The site on this target, a putative prophage transcriptional regulator from Pseudomonadota, posed a problem of mixed chemistry. Acidic and basic side chains lay beside small hydrophobic patches on helices and loops, so an antibody Fv had to cover nonpolar surface while compensating for any charge it took out of water.

Target sequence: MQKSTGMRLKEERERLKLSQEAFGNIGGVKKLAQHKYEKDERAPDSNYLAALSLAGVDILYVLTGRRSPPPGEVFAESEEEKKLLENYRAIDSAARLNIQAVGDAFAKSQSALKVCKKIG

Starting Fv: VH: QVQLVQSGAEVKKPGASVKVSCKASGYNFTAGMINWMRQAPGQGLEWMGWILPVNGDPTYADKFQGRVTFTLDTSISTAYMELSRLRSDDTAVYYCARRPLTGPTLLAYWGQGTLVTVSS VL: DVVMTQSPLSLPVTLGQPASISCRSSQSLLDSLGNIDLHWYLQKPGQSPQLLIYLASNRASGVPDRFSGSGSGTDFTLKISRVEAEDVGVYYCMQDVQDPLTFGQGTKLEIK

Modelled complex:
């Protein structure tokens, strides 16, 4: 059986290591209302969902079952970037390594002009 | 690059209070929980609780309920732990640590620790 | 509360030899997501704890592959295939399946 919205909401709460009370407080509701949402006995409103989104709950996952991309992932932002990615995927592994090396060299050169290497 | 910098060592008398600060940088301060732990000299680690910067909601370990208060100043990305009615067995290094709210919620980033010495 | 029991508490090891640390929990650490909420930390002398292994078996970023974690249910093991001088410190297991978060007593690894 596919997971329900309430089951996915519970999964997100547990991922954050929060009790029903603490999680519900983020959305402006008490423990009982949160429990009913997790059991699919009551539907949460948009204000509740918006508050949870700000706290790191993956609302797309809760509502649809599809995970949002992790924050900070690099995406193609333009048609030029999309074409570059498509071309990269169409070439062999040796050619990919060459393109990676060129990209790294330019990125290092520009990073050296702006900021020293990062210290983690 | 996530960094947590704590206030300096403190010497206190029994019955006093202490307030330890934990200044966060390198991430969105509301995108992580701040946990507090302590470690008595030569002893293991003990969890004291956490605070959610998104809404300021604290959770305290039962042992510290009534003596500890977690607070925030989001304008300077700083969390505070205040422990009152100090006893000699509260002598410890106090740590703050970040748990992210997206992806795996790992307790991976710790402050440098703050030694609090309670002696007559 | 979940009680975390480590053994041994003191672990003298010859350089280059393997080491093994046991951690036992008073209840299952399996969460409803299917993850094992057991993590290993190393506290080197004078330093804050650093994460080594998360979710029982995953190495944290930058952790050498001589460190490995295993286990299920209530029994967990941290192994170091070849101990190096930089591995000296106190090792803690920690559970976050439920509040309060609890740590084992620590295992002090020393070079003999």
């Amino acid at each position: 059986m596919q997971k329900s919205t309430g089951m996915r909401l519970k999964e997100e709460r547990e991922r954050l290591k929060l009790s029903q009370e603490a999680f519900g407080n983020i959305g402006g509701v008490k423990k009982l209302a949160q429990h009913k949402y997790e059991k699919d006995e009551r539907a949460p409103d948009s204000n509740y969902l918006a508050a949870l989104s700000l706290a790191g709950v993956d609302i797309l996952y809760v509502l649809t079952g599809r995970r949002s991309p992790p924050p900070g992932e690099v995406f193609a932002e333009s048609e030029e970037e999309k074409k570059l990615l498509e071309n990269y995927r169409a070439i062999d592994s040796a050619a990919r390594l060459n393109i990676q090396a060129v990209g790294d060299a330019f990125a290092k050169s520009q990073s050296a002009l702006k900021v020293c290497k990062k210290i983690g | 690059q996530v960094q947590l910098v704590q206030s300096g060592a403190e010497v206190k008398k029994p019955g006093a209070s202490v307030k330890v600060s934990c200044k966060a940088s390198g991430y969105n301060f509301t995108a992580g929980m701040i946990n507090w732990m302590r470690q008595a000299p030569g002893q293991g680690l003990e969890w004291m609780g956490w605070i959610l910067p998104v809404n300021g909601d604290p959770t305290y370990a039962d042992k510290f309920q009534g003596r500890v208060t977690f607070t925030l100043d989001t304008s300077i990305s700083t969390a505070y732990m205040e422990l009152s009615r100090l006893r000699s067995d509260d002598t410890a290094v106090y740590y703050c640590a970040r748990r992210p709210l997206t992806g795996p919620t790992l307790l991976a980033y710790w402050g440098q620790g703050t030694l609090v010495t309670v002696s007559s | 509360d979940v009680v975390m029991t480590q053994s041994p508490l003191s672990l003298p090891v010859t350089l280059g030899q393997p080491a093994s640390i046991s951690c036992r929990s008073s209840q299952s650490l399996l969460d409803s997501l299917g993850n094992i909420d057991l993590h290993w930390y190393l506290q080197k002398p004078g330093q804050s704890p650093q994460l080594l292994i998360y979710l029982a078996s995953n190495r944290a970023s930058g952790v050498p592959d001589r460190f490995s974690g295993s286990g299920s249910g209530t029994d967990f093991t941290l192994k170091i295939s070849r101990v190096e001088a930089e591995d000296v410190g106190v090792y803690y297991c920690m559970q976050d399946v439920q509040d309060p978060l609890t740590f084992g007593q620590g295992t002090k690894l020393e070079i003999k």

All structures and binding effects described here were computed, and none was measured. Numbering is sequential along each chain; binder residues are marked VH or VL, and unmarked ones belong to the target.

At the start, VH covered target L16, L18, I26 and A55, and its CDR-H3 hydrogen-bonded to R15. CDR-L1 met the charged residues E11, E14, R15 and K17. Each trial was compared with its parent, the best design up to that point.

Trial 1 combined VH T105→Q with VL S32→Y, and predicted recognition of the target was poorer. In the parent, VH T105 lay against R15 and hydrogen-bonded to its backbone, while VL S32 bonded to E14. Larger side chains may have crowded these short polar contacts, but the variant could not be placed reliably, and neither edit could be blamed alone.

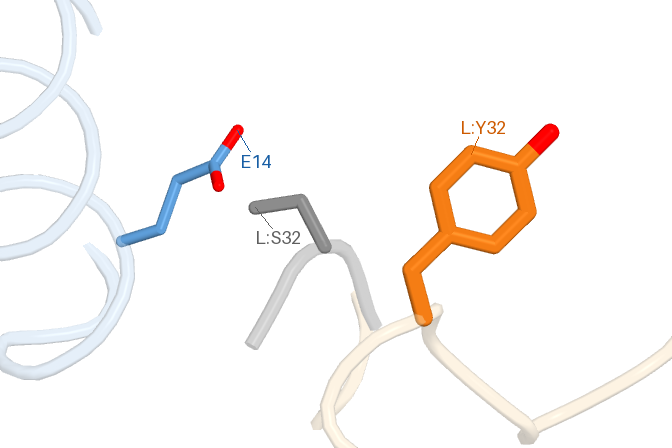
VL S32→Y near target E14, with the old side chain in gray, the new one in orange and the target residue in blue. Here and below, any dashes link polar atoms that lie close in one sampled model; the discussion ignores those that don't recur across predictions.

Trial 2 made VH M33→W in CDR-H1, and modelled engagement likely faded. The methionine had rested on L16 and L18. Tryptophan is hydrophobic too, but its rigid ring may have been too bulky there, although no trustworthy pose emerged to confirm a clash.

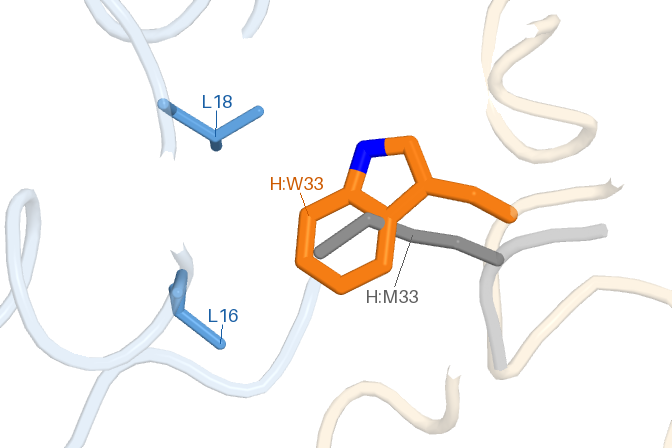
VH M33→W beside target L16 and L18.

With VH N55→I in trial 3, the binder appeared to bind less tightly in the model. This CDR-H2 asparagine had only grazed N25 and I26, and the variant's placement was uncertain, so the contacts did not explain the loss.

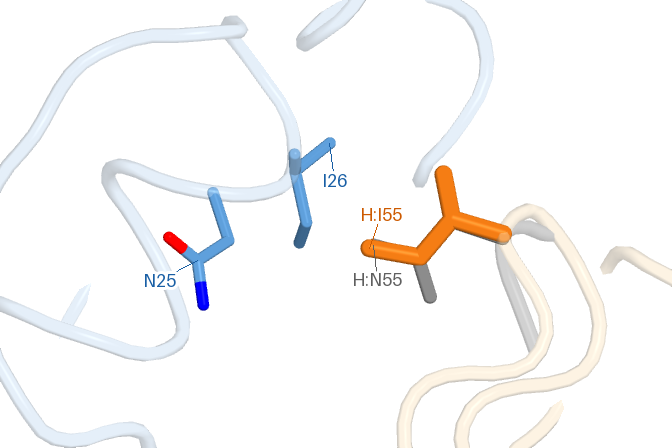
VH N55→I with target N25 and I26.

In trial 4, the variant with VH M33→V and VH R99→Y, predicted recognition was poorer. Valine may have fallen short of the leucines that methionine reached, while tyrosine put a ring where CDR-H3 had skimmed K17. No dependable complex was available to separate the two effects, and the starting design remained the parent.

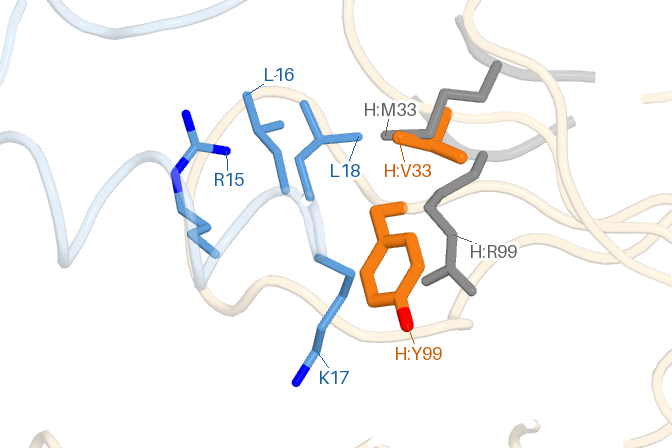
VH M33→V and VH R99→Y around target R15, L16, K17 and L18.

Trial 5 paired VH M33→R with VH G103→R, and engagement was predicted to intensify. VH R33 exchanged the methionine's packing for hydrogen bonds to the backbone of L16 and K17, a job suited to a long side chain tipped with donors. Where glycine had made a backbone bond to R15, VH R103 lay against R15 and R67 despite their like charge. The Fv shifted, losing the VH T105 contacts with R15 and the backbone bond from VL D96 to K17. The new hydrogen bonds were a plausible source of the gain, but neither edit was tried alone. Both were carried forward.

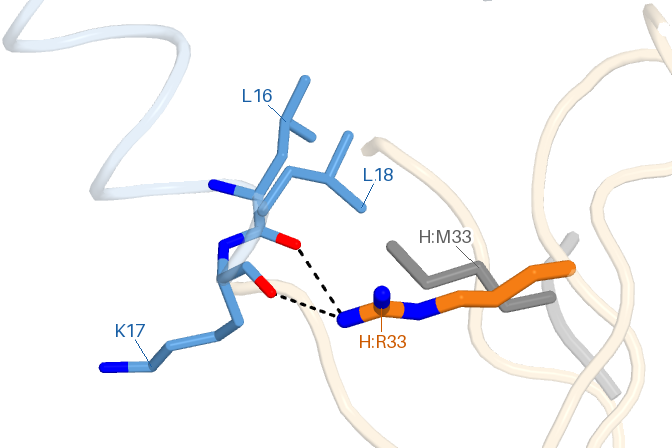
VH M33→R alongside target L16, K17 and L18.

With VH R103→Y and VL D37→E in trial 6, computed binding was weaker than the new parent's. The arginine had leaned on R15 and R67, and the aspartate had formed a salt bridge with K17. Glutamate kept the charge, but its extra carbon may have spoiled that geometry. The tyrosine could equally have been responsible, and the pose was unresolved.

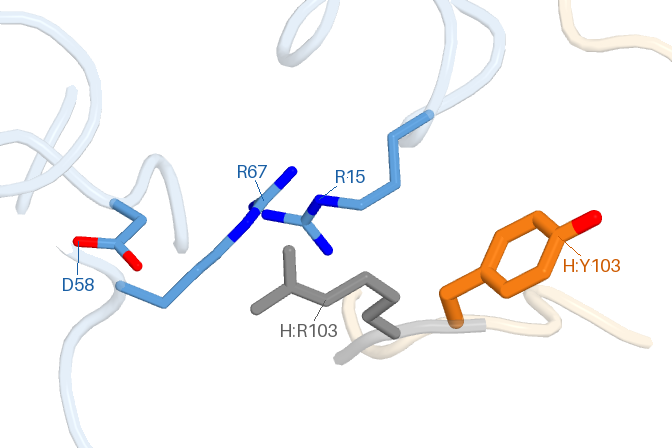
VH R103→Y among target R15, D58 and R67.

In trial 7, the VL S32→D variant, predicted recognition was far poorer. Serine had hydrogen-bonded to E14, whereas aspartate offered no side-chain donor and would bring a second negative charge to that spot. Repulsion was the natural inference, though the model settled on no clear arrangement.

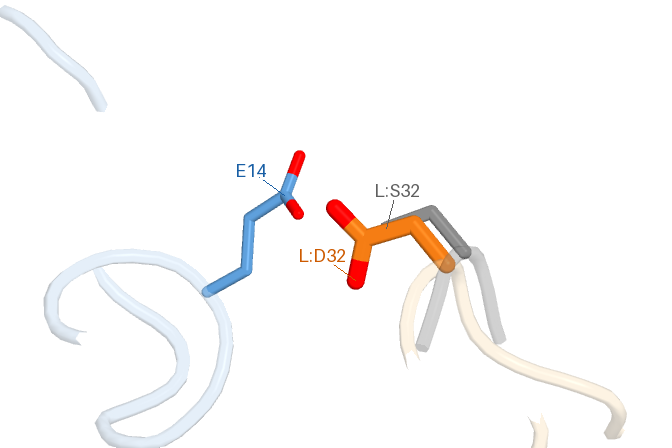
VL S32→D and target E14.

Trial 8 made VL D96→L in CDR-L3, and modelled engagement likely remained steady. Both residues only brushed K17, suggesting that this charge contributed little. As the Fv moved, VH D57 gained packing on N25 and VH T102 on L16 and G56, while VL L33 left E14. The edit was not kept.

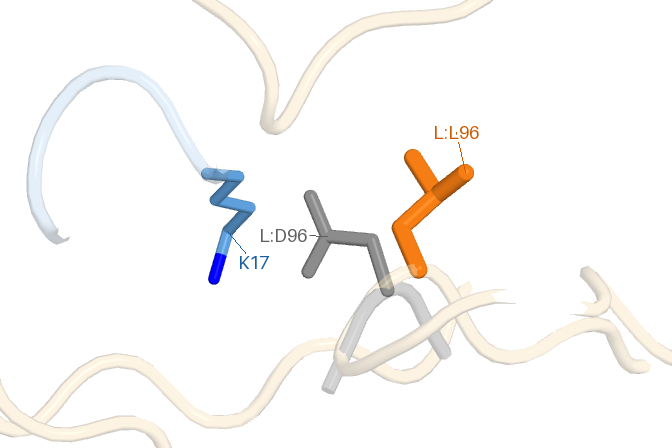
VL D96→L near target K17.

With VL L33→K in trial 9, the binder was predicted to bind far less tightly. Leucine had lain across E11, E14 and R15, probably using the nonpolar stems of those charged side chains. Lysine might have paired with a glutamate, but it gave up the branched hydrophobic surface and risked repelling R15. No reliable pose showed which cost mattered.

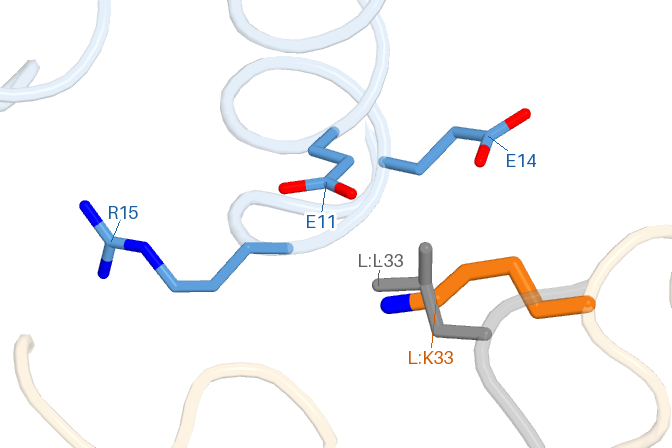
VL L33→K with target E11, E14 and R15.

In trial 10, the VH N55→E variant, computed recognition was far poorer. The asparagine's faint contact with N25 and I26 could not account for this, and the new complex was ill defined. Since both isoleucine and glutamate did worse, asparagine may have been supporting the shape of CDR-H2.

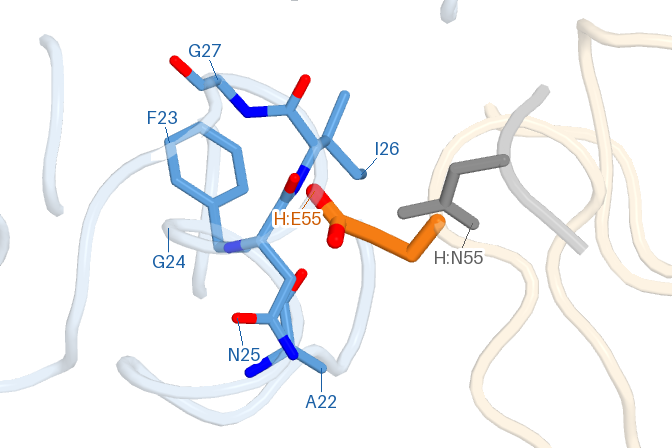
VH N55→E by the target stretch from A22 to G27.

Trial 11 joined VH G32→A to VH R99→Y, and engagement was expected to fade. The glycine had grazed A55, but alanine found no stable contact, and tyrosine scarcely reached the K17 on which arginine had packed. The shifted pose gained contacts at VH T102 and VL D96, yet lost the VH R33 bond to K17 and the packing of VH W50 on L18 and VL L33 on E14. Both variants with VH Y99 did worse, though neither isolated it.

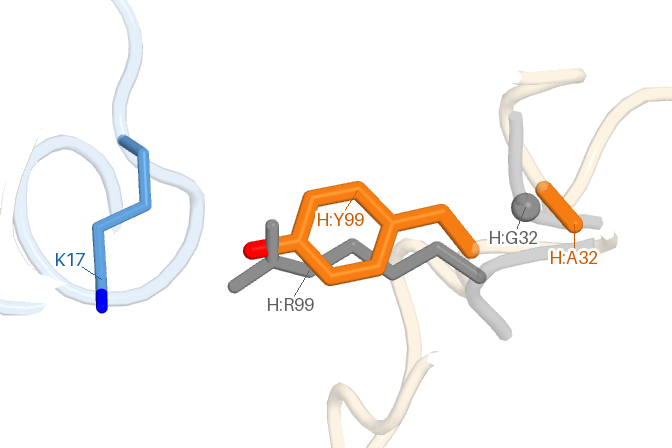
VH G32→A and VH R99→Y with target K17.

With VH R103→E in trial 12, the modelled binder appeared to bind about as tightly. Charge reversal removed the like-charge approach to R15 and R67, but also the packing, and glutamate found no lasting partner. In the altered pose, VH T30, VH G32 and VH R99 bonded to the backbone of L54, A55 and R15 respectively, while VH R33 lost its bond to L16. These changes may have cancelled, and the parent was retained.

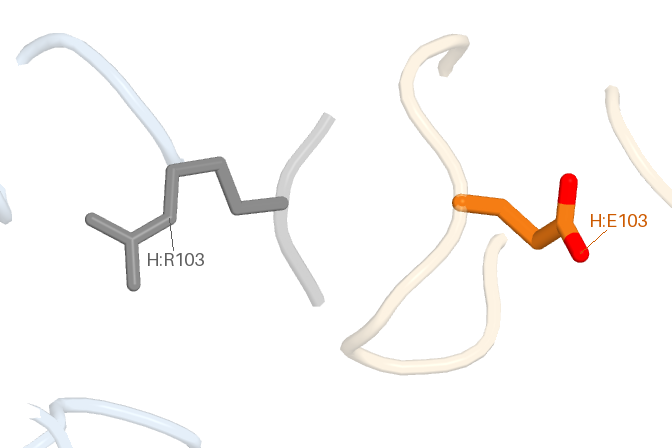
VH R103→E, with no target residue near enough to be drawn.

In trial 13, the VH L101→M variant, predicted recognition was far better. Methionine preserved this CDR-H3 position's backbone bond to R15 and its packing on A55 and G56, and it also reached L16. Its longer, unbranched chain probably fitted that nonpolar patch more closely. Elsewhere, VH T30 and VH G32 gained bonds to the backbone of L54 and A55, and VH R103 came against D58. This variant became the parent.

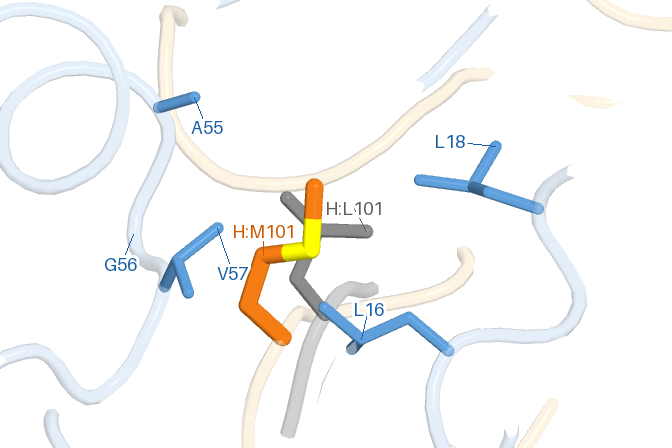
VH L101→M amid target L16, L18, A55, G56 and V57.

Trial 14 combined VH A31→K with VH P58→T, and computed engagement likely intensified. Alanine had hardly reached L54, A55 and G56, whereas lysine packed against the latter two, presumably through its long aliphatic stem. VH position 58 made no consistent contact before or after. The new bonds from VH T30 and VH G32 disappeared, as did the packing of VH V54 on I26. Lysine offered the more direct explanation, but an indirect effect of replacing proline remained possible. Both edits were kept.

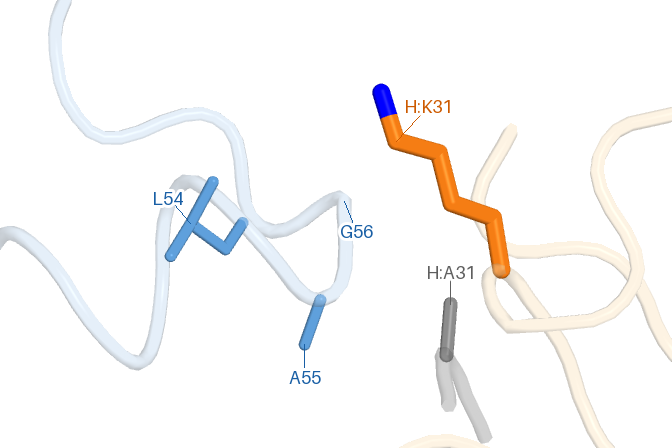
VH A31→K next to target L54, A55 and G56.

With VH R103→W and VL S61→I in trial 15, predicted binding was less tight. In this parent, VH R103 formed salt bridges with E12 and D58 and lay against R15, D58 and R67. Tryptophan, in a shifted pose, kept only the R15 packing. VL position 61 had no steady contact in either form, so the missing salt bridges seemed the likelier cause.

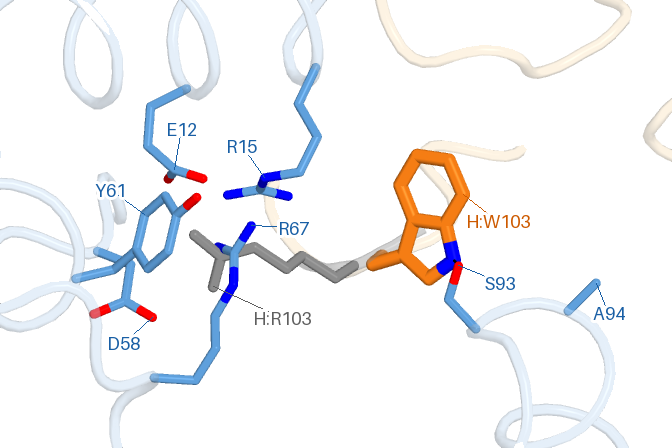
VH R103→W with target residues including E12, R15, D58 and R67.

In trial 16, the variant with VH Y109→F and VL D96→Y, modelled recognition was far poorer. Neither ring at VH position 109 engaged the target, and VL position 96 lost only a glancing contact with K17. The Fv moved, however, and VH R103 lost both salt bridges and its packing on D58. The damage looked indirect and could not be assigned to one edit.

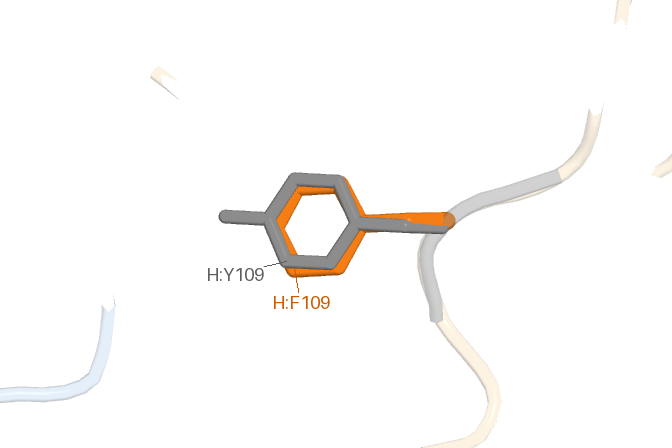
VH Y109→F, with no target residue within drawing distance.

Trial 17 made VL S32→H, and engagement was predicted to remain steady. Histidine retained the hydrogen bond to E14 and added packing against it, without evident benefit. The position could apparently accommodate a larger donor, but the parent's serine was kept.

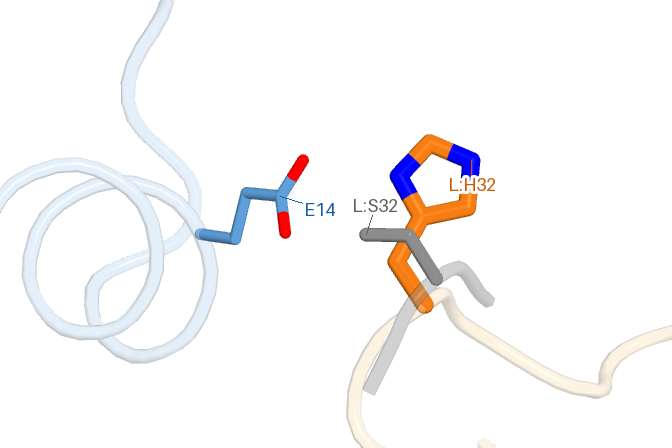
VL S32→H beside target E14.

The best design was the variant from trial 14, which carried VH A31→K, M33→R, P58→T, L101→M and G103→R with an unchanged VL. It was predicted to bind far better than the start, and its interface was modelled with confidence.

Final Fv: VH: QVQLVQSGAEVKKPGASVKVSCKASGYNFTKGRINWMRQAPGQGLEWMGWILPVNGDTTYADKFQGRVTFTLDTSISTAYMELSRLRSDDTAVYYCARRPMTRPTLLAYWGQGTLVTVSS VL: DVVMTQSPLSLPVTLGQPASISCRSSQSLLDSLGNIDLHWYLQKPGQSPQLLIYLASNRASGVPDRFSGSGSGTDFTLKISRVEAEDVGVYYCMQDVQDPLTFGQGTKLEIK

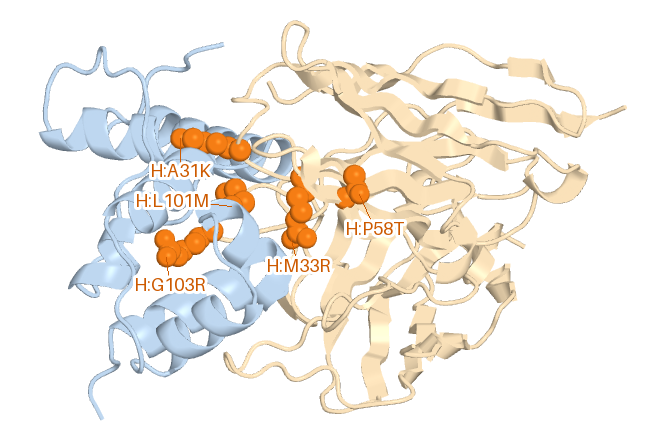
The whole final complex, with the target in pale blue, the binder in pale orange and side chains that differ from the start as orange spheres.

The predictions favored a binder built around the target stretch from E14 to L18 and the neighbouring A55 and G56. The clearest single preference was for flexible, nonpolar VH M101 against L16 and G56. Paired edits supported long basic side chains, with VH R33 donating to the L16 and K17 backbone, VH K31 lying on A55 and G56, and VH R103 bridging E12 and D58, although glutamate had matched that arginine in an earlier parent. VH W50, VH L52 and VH V54 supplied hydrophobic cover, and VH D57 bonded to N25, but none of these was varied.

On the light chain, the favored arrangement had acidic VL D31 and VL D37 at K17, a donor such as serine or histidine at VL position 32, and nonpolar VL L33 across the charged helix. The predictions argued against an acid facing E14, lysine at VL position 33, tryptophan at VH position 33, and isoleucine or glutamate in place of VH N55. More tentatively, because they came only in pairs, they also disfavored aromatic rings at VH positions 99 and 103 and at VL position 96.